Mutating a nanobody against ribosomal protein uL29

A methionine near the end of a helix was the landmark of this site, a greasy side chain flanked by acidic neighbours. It belonged to the large ribosomal subunit protein uL29 from the Terrabacteria group, and the binder was a nanobody. Every structure and outcome here was computed, and no affinity was measured.

Target sequence: MEINEIRKLSNEDIKKKIIEDKEELFKNRLAQSSGTLEKPVVLRQLRKEIARLKTVLTEREMDGEK

Starting nanobody: QVQLVETGGGLVQTGGSLRLSCKASGRAFSILRTGWFRQAPGKERDFVAKIDAGDGSTTYADSVKGRFTISRDNASNMVYLLMNNLKPEDTAVYYCAAIALVYDEGGGAYEAAYWGQGTQVTVSS

This is the structural model for those sequences.
């Protein structure tokens, strides 16, 4: 999910997506440790998406939003 | 990675002054925007002030306008919050937060948010 799409979401939906992405990251880390992860790039993609989601929340807080 | 560290908190009397500092350190980053926030016990975190690195524009919460001044030193990656005419209502943990552009190993760049651990400011009667 790109940052422009994220900026259309409510804060509630962003927080939910962060939780979902963290769960998916955990699953893929387990797959990597057991040698079953087919696409290691997914770990980097999930980390970047989580960073984008958190960035939008912080930007909104700096602009006086909730 | 970027780390933010707040310093300068402490105990001060009503009417007094403090200057808070926020130091950003790490590798391969540039700061886009820095903000100060505060959280009193049992309350939500409140916006205090922000400064944009590009044009240097500043924004303040109404409760601190005319009393607080945010500034930056680009050479040192330092951002300051000068707090004058402090009131008991200003008592809180003060946090700095930054939006940074971070450069990865592949030559790409992405925006990320970072928060400090906080510094306590206590204003006594």
């Amino acid at each position: 999910m790109e940052i422009n799409e994220i900026r259309k979401l409510s804060n509630e939906d962003i927080k939910k997506k962060i939780i979902e992405d963290k769960e998916e990251l955990f699953k893929n880390r387990l797959a990597q440790s057991s040698g079953t992860l087919e696409k290691p790039v997914v770990l980097r993609q999930l980390r970047k998406e989580i960073a984008r989601l958190k960035t939008v929340l912080t930007e909104r807080e700096m602009d006086g939003e909730k | 990675q970027v780390q933010l560290v707040e310093t300068g908190g402490g105990l001060v009397q009503t009417g007094g002054s403090l200057r808070l500092s926020c130091k950003a350190s790490g590798r391969a980053f540039s700061i886009l925007r820095t903000g100060w926030f505060r959280q009193a016990p049992g309350k939500e975190r409140d916006f205090v002030a922000k400064i944009d690195a590009g044009d240097g524009s500043t924004t303040y919460a109404d409760s601190v306008k005319g009393r607080f001044t945010i500034s930056r030193d680009n050479a040192s990656n330092m951002v300051y919050l000068l707090m004058n005419n402090l009131k008991p209502e200003d008592t809180a943990v003060y946090y700095c937060a930054a939006i940074a552009l971070v450069y990865d190993e592949g030559g790409g760049a992405y925006e990320a948010a970072y928060w400090g651990q906080g510094t306590q400011v206590t204003v006594s009667s």

Residues are numbered sequentially along each chain, not by an antibody scheme. In the starting model, the binder's Arg33, Phe37, Phe47, Lys50 and Ile99 surrounded that methionine, target Met62, while the CDR3 loop reached back along the helix to target Arg44. Every mutation was in the binder, and each mutant was compared with the baseline, the best design up to that point.

1. For Ile99→Phe and Ala113→Ser, both in CDR3, the predicted binding verdict was strongly unfavorable. Ile99 had rested against target Thr55, Thr58, Glu59 and Met62, while Ala113 had touched Thr58 and made a backbone hydrogen bond to Thr55. The mutant found no reliable placement, perhaps because the ring was too bulky or the hydroxyl lacked a partner.

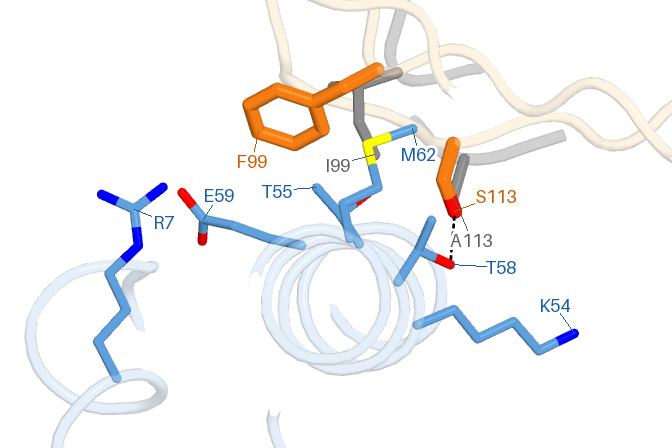
Ile99→Phe and Ala113→Ser near target Thr55, Thr58 and Met62, with old side chains gray, new ones orange and target residues blue. Throughout, dashed lines are the polar contacts of just the one model drawn; a bond that most other predictions lack is treated as absent in the text.

2. The Asp104→Tyr, Ala113→Tyr mutant was expected to associate far less readily than the baseline. Its binding geometry was uncertain. The first mutation removed the charge that paired with target Arg44, and the second put a large ring where a methyl group had met Thr58. Either could have been responsible.

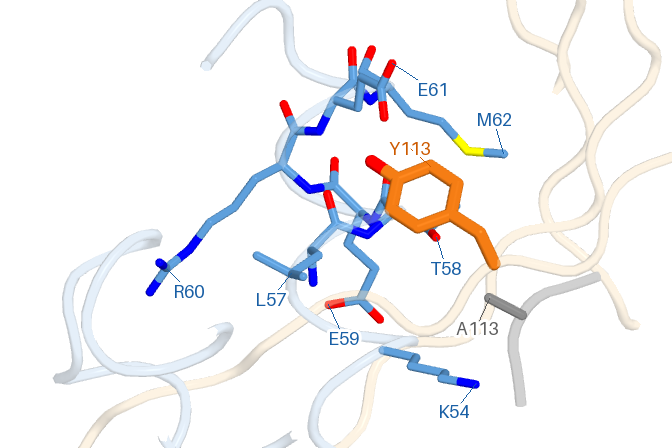
Ala113→Tyr, laid onto the baseline's pose, near target Lys54, Thr58 and Glu61.

3. With Ala112→Tyr and Ala113→Glu, the binder was predicted to grip much worse. These alanines had lain by target Thr55 and Thr58, with Ala112 only brushing Thr55. No convincing complex emerged, suggesting that this stretch could not take both larger side chains.

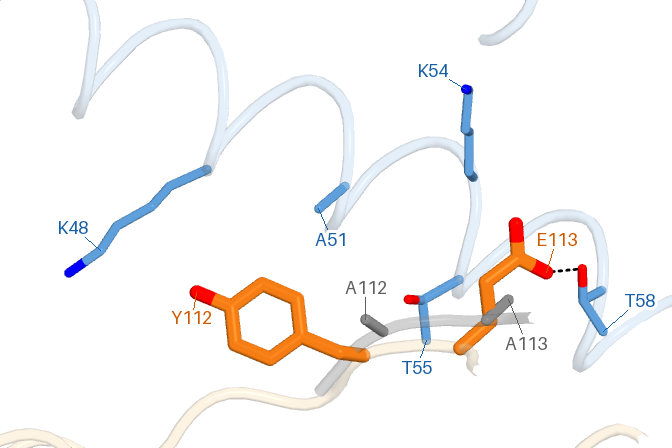
Ala112→Tyr and Ala113→Glu near target Ala51, Lys54, Thr55 and Thr58.

4. Thr34→Phe with Gly35→Arg, in CDR1, was a probable major impairment. Both original residues had only grazed target Met62, and the mutant could not be placed with confidence. The added bulk may have disturbed the surface that held the methionine.

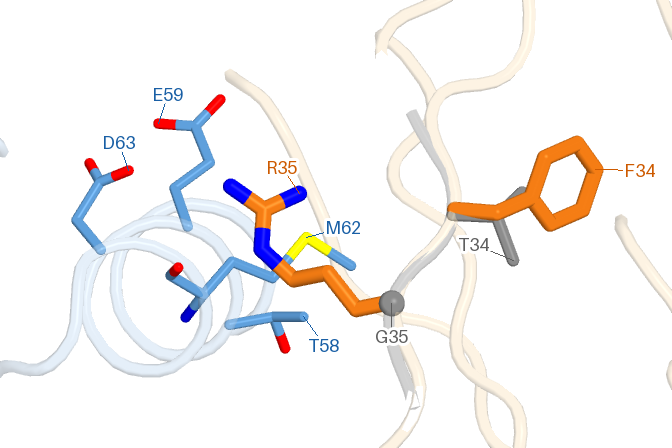
Thr34→Phe and Gly35→Arg, laid onto the baseline's pose, near target Met62 and Asp63.

5. Introduced together into CDR3, Glu111→Leu and Ala112→Asp improved the predicted affinity. Glu111 had sat near target Glu59, a like charge. Leucine removed that pairing, kept the backbone hydrogen bond to Thr55 and packed against the threonine. Asp112 formed a salt bridge with target Lys54, leaned on Ala51 and bonded to Thr55 through a backbone contact. Binder Tyr110 settled onto Lys48 and Ala51, and Ala113 onto Lys54, although Ile99's packing and Ala113's hydrogen bond with Thr55 were lost. Better charge matching probably helped, and the pair became the baseline.

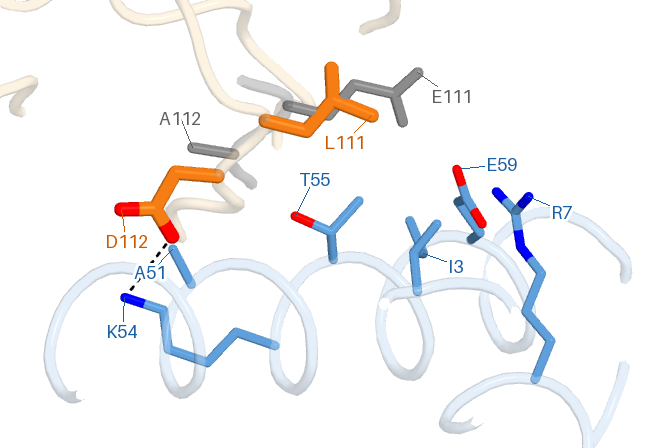
Glu111→Leu and Ala112→Asp near target Ala51, Lys54, Thr55 and Glu59.

6. The computed affinity of the Tyr110→Asp, Ala113→Tyr mutant came out far behind the baseline, with no trustworthy pose. Aspartate might have suited target Lys48 in charge, but it offered little of the surface that Tyr110 had laid on Lys48 and Ala51. A ring at 113 may also have crowded Lys54 and Thr58.

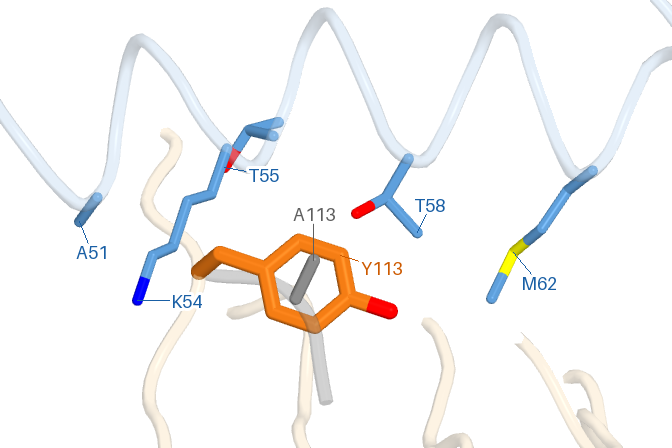
Ala113→Tyr near target Lys54, Thr55 and Thr58.

7. For Ile99→Leu and Asp104→Ser, the modelled verdict on binding was very unfavorable, and the pose was unresolved. Leucine changed the branching of a side chain that had fitted against target Thr58, Glu59 and Met62. Serine could not replace the salt bridges that Asp104 by then made with Arg44 and Lys48.

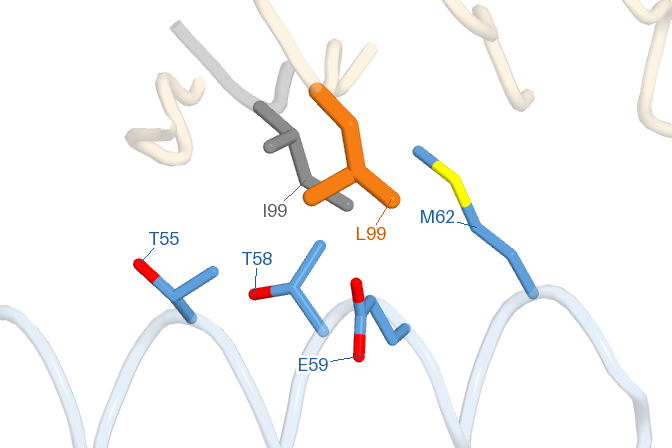
Ile99→Leu near target Thr58, Glu59 and Met62.

8. The Asp104→Tyr, Ala113→Lys mutant was predicted to associate much less readily. It gave up the same salt bridges and introduced a long, positive side chain where alanine had touched target Lys54 and Thr58. Repulsion from Lys54 was plausible, but there was no dependable model in which to check it.

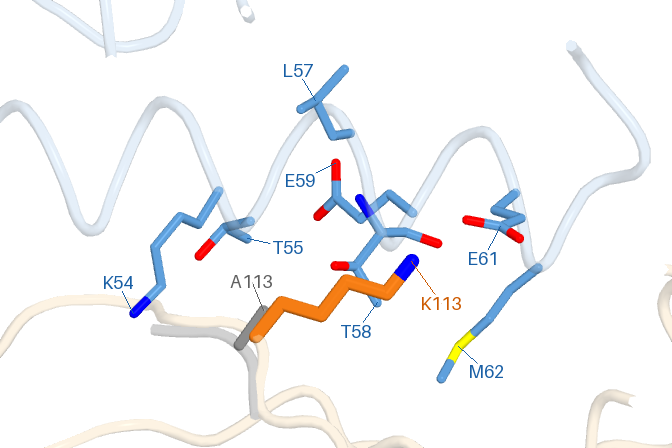
Ala113→Lys, laid onto the baseline's pose, near target Lys54, Thr58 and Glu61.

9. With Leu111→Ile and Asp112→Leu, the modelled grip was worse. Ile111 lost the hydrogen bond and packing with target Thr55, only skimming it and Ile3, Arg7 and Glu59. Leu112 could not pair with Lys54 and scarcely reached Ala51. Binder Ala113 shifted from Lys54 to Thr55, Tyr110 left Ala51, and Trp115 left Glu61. Hydrophobic character alone was apparently not enough here.

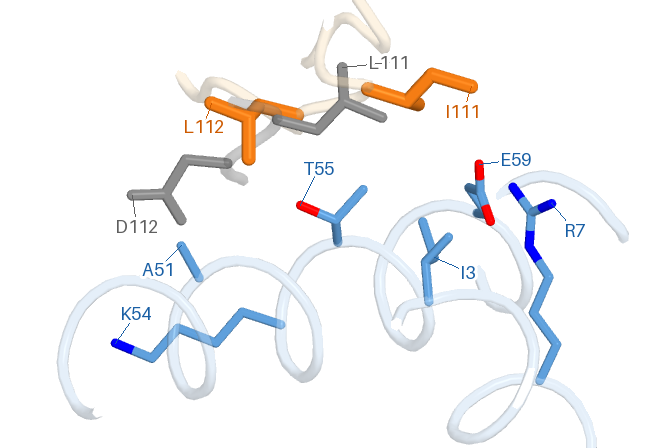
Leu111→Ile and Asp112→Leu near target Ala51, Lys54, Thr55 and Glu59.

10. Lys50→Leu in CDR2, with Leu111→Gln, was a probable severe setback. Lys50 had packed on target Met62, hydrogen-bonded to its backbone and formed a salt bridge with Asp63; leucine could supply only the packing. Glutamine made the contact with Thr55 more polar. The resulting complex was too uncertain to separate these effects.

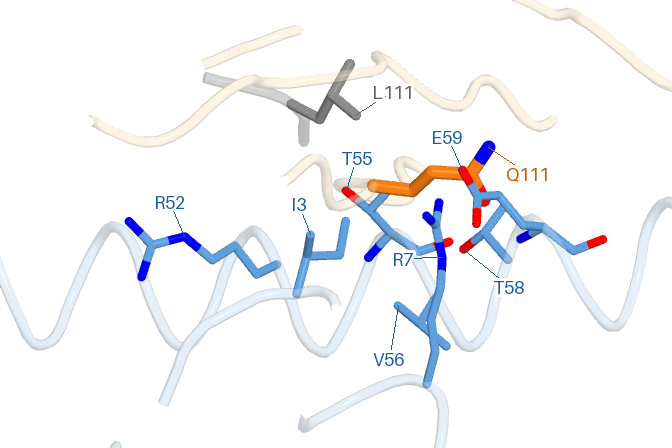
Leu111→Gln, laid onto the baseline's pose, near target Thr55 and Glu59.

11. Introducing Leu32→Ile in CDR1 and Ala109→Ser in CDR3 raised the computed affinity. Neither position made lasting contact with the target before or after, so the contacts did not explain the gain. An effect on loop shape was possible. Both mutations joined the baseline.

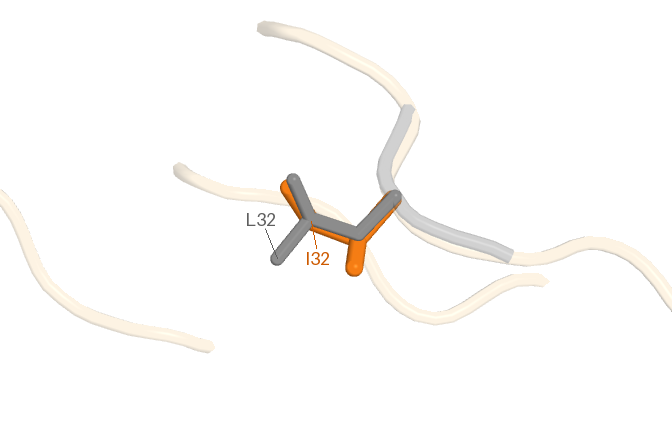
Leu32→Ile, with no target residue close enough to be drawn.

12. The predicted affinity of the Gly106→Tyr, Gly108→Ser mutant came out ahead. Neither CDR3 glycine had touched the target consistently. Tyr106 now lay against target Arg44, as aromatic rings often do with arginine, and Ser108 brushed Lys48. Binder Glu105 gained a salt bridge with Arg47 and Asp104 packed on Lys48, while Asp112 lost its hydrogen bond to Thr55. Replacing glycines may also have stiffened the loop. This mutant became the baseline.

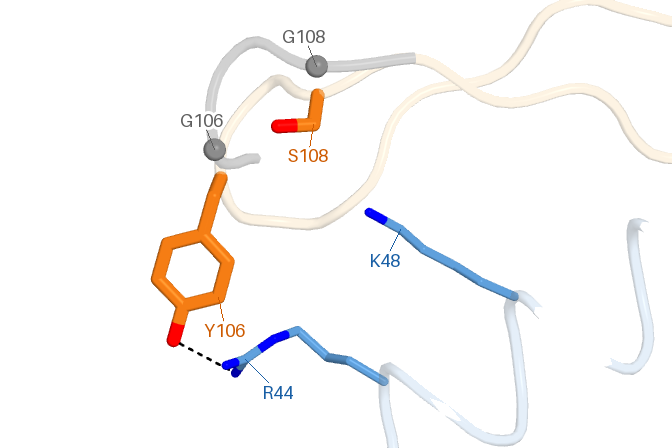
Gly106→Tyr and Gly108→Ser near target Arg44 and Lys48.

13. For Gly35→Leu and Tyr106→Arg, the computed verdict was heavily unfavorable, and no credible pose was found. Arginine replaced the ring on target Arg44 with a like charge. Leucine added bulk at a glycine bordering Met62, as the earlier arginine at 35 had, hinting at little spare room there.

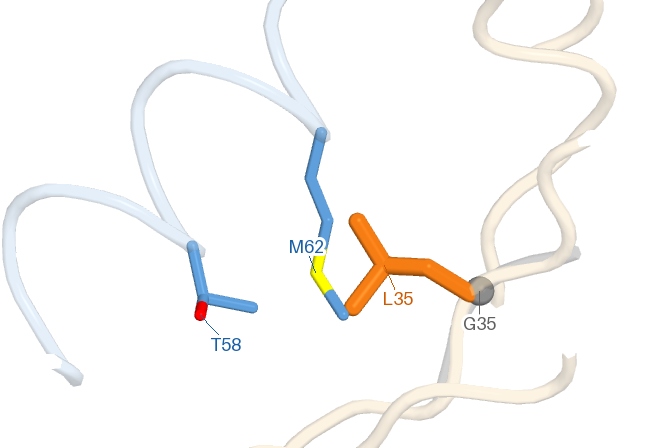
Gly35→Leu, laid onto the baseline's pose, near target Thr58 and Met62.

14. The Leu111→Ala, Asp112→Ala mutant was expected to associate far less readily. Ala111 kept the backbone hydrogen bond to target Thr55 but lost the packing, and Ala112 gave up the Lys54 salt bridge and most contact with Ala51. Binder Ala113 traded its hold on Lys54 for a hydrogen bond to Thr55, and Glu105 parted from Arg47. Added packing of Ile99 on Met62 did not compensate, suggesting that the lost side chains had helped position the loop.

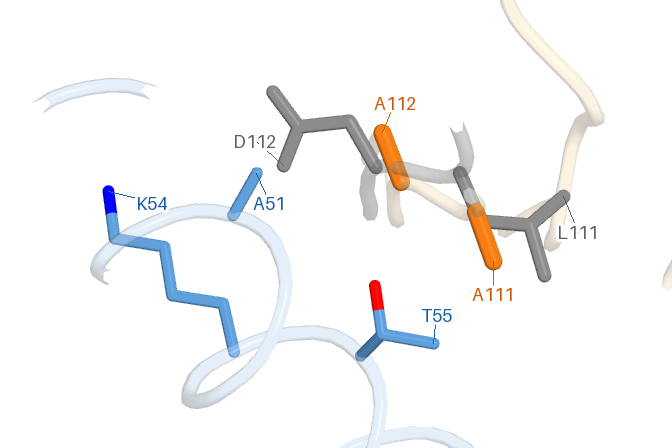
Leu111→Ala and Asp112→Ala near target Ala51, Lys54 and Thr55.

15. With Asp112→Asn and Ala113→Gly, the predicted grip was far worse and the placement doubtful. Asparagine kept aspartate's shape but lacked the charge for target Lys54. Glycine removed the methyl group that had met Lys54 and Thr58, and may have loosened a backbone that was hydrogen-bonded to Lys54.

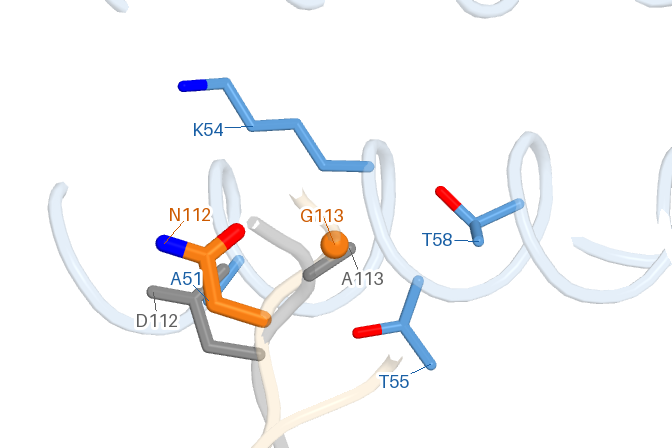
Asp112→Asn and Ala113→Gly near target Ala51, Lys54 and Thr58.

16. Tyr110→Lys with Leu111→Ile was a probable large impairment, with no well-defined complex. Lysine replaced the ring on target Lys48 and Ala51, bringing positive charge to an already basic patch. Isoleucine, branched closer to the backbone, may again have fitted Thr55 less well than leucine.

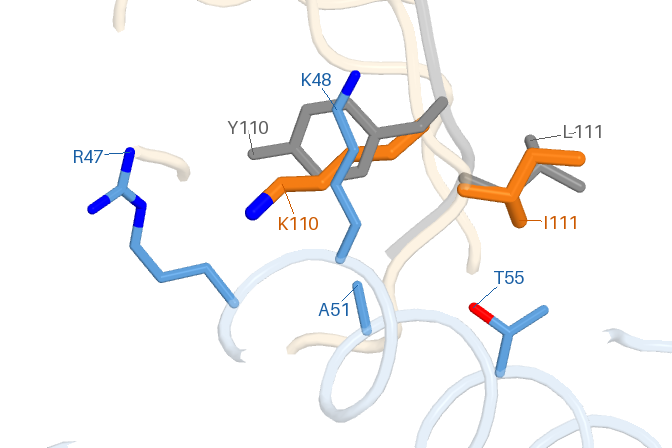
Tyr110→Lys and Leu111→Ile, laid onto the baseline's pose, near target Lys48, Ala51 and Thr55.

The best design was mutant 12, carrying Leu32→Ile, Gly106→Tyr, Gly108→Ser, Ala109→Ser, Glu111→Leu and Ala112→Asp. It was predicted to bind far better than the starting nanobody, with a confidently modelled interface.

Final nanobody: QVQLVETGGGLVQTGGSLRLSCKASGRAFSIIRTGWFRQAPGKERDFVAKIDAGDGSTTYADSVKGRFTISRDNASNMVYLLMNNLKPEDTAVYYCAAIALVYDEYGSSYLDAYWGQGTQVTVSS

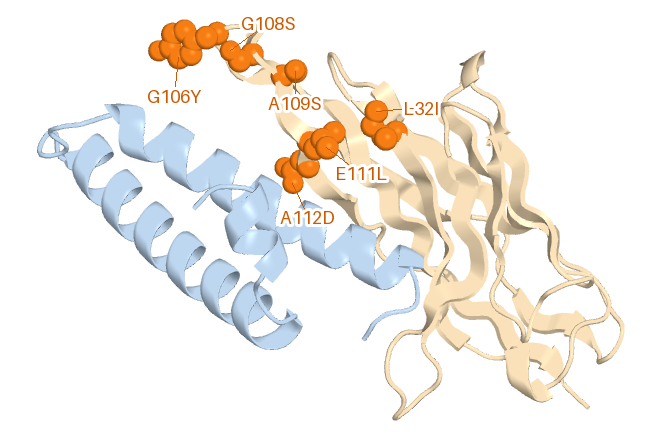
The whole final complex, with the target pale blue, the binder pale orange and side chains that differ from the start as orange spheres.

Because mutations came in pairs, preferences at single positions remained inferences. At the basic end of the site, the predictions favored acids and aromatic rings: binder Asp104, Glu105 and Asp112 paired with target Lys48, Arg47 and Lys54, while Tyr106 covered Arg44 and Tyr110 covered Lys48 and Ala51. Midway along, they favored leucine at 111 against target Thr55 and a small alanine at 113 against Lys54 and Thr58.

At the other end, the favored designs kept Arg33, Phe37, Phe47 and Lys50 around target Met62, Ile99 beside Glu59, and Trp115 on Thr58 and Glu61. Binder Arg45, Lys50 and Asp46 met the opposite charges of target Glu61, Asp63 and Lys66. The predictions argued against adding bulk at 35, replacing Ile99 or Ala113, removing the charges at 50, 104 or 112, and placing like charges beside target Arg44, Lys48, Lys54 or Glu59.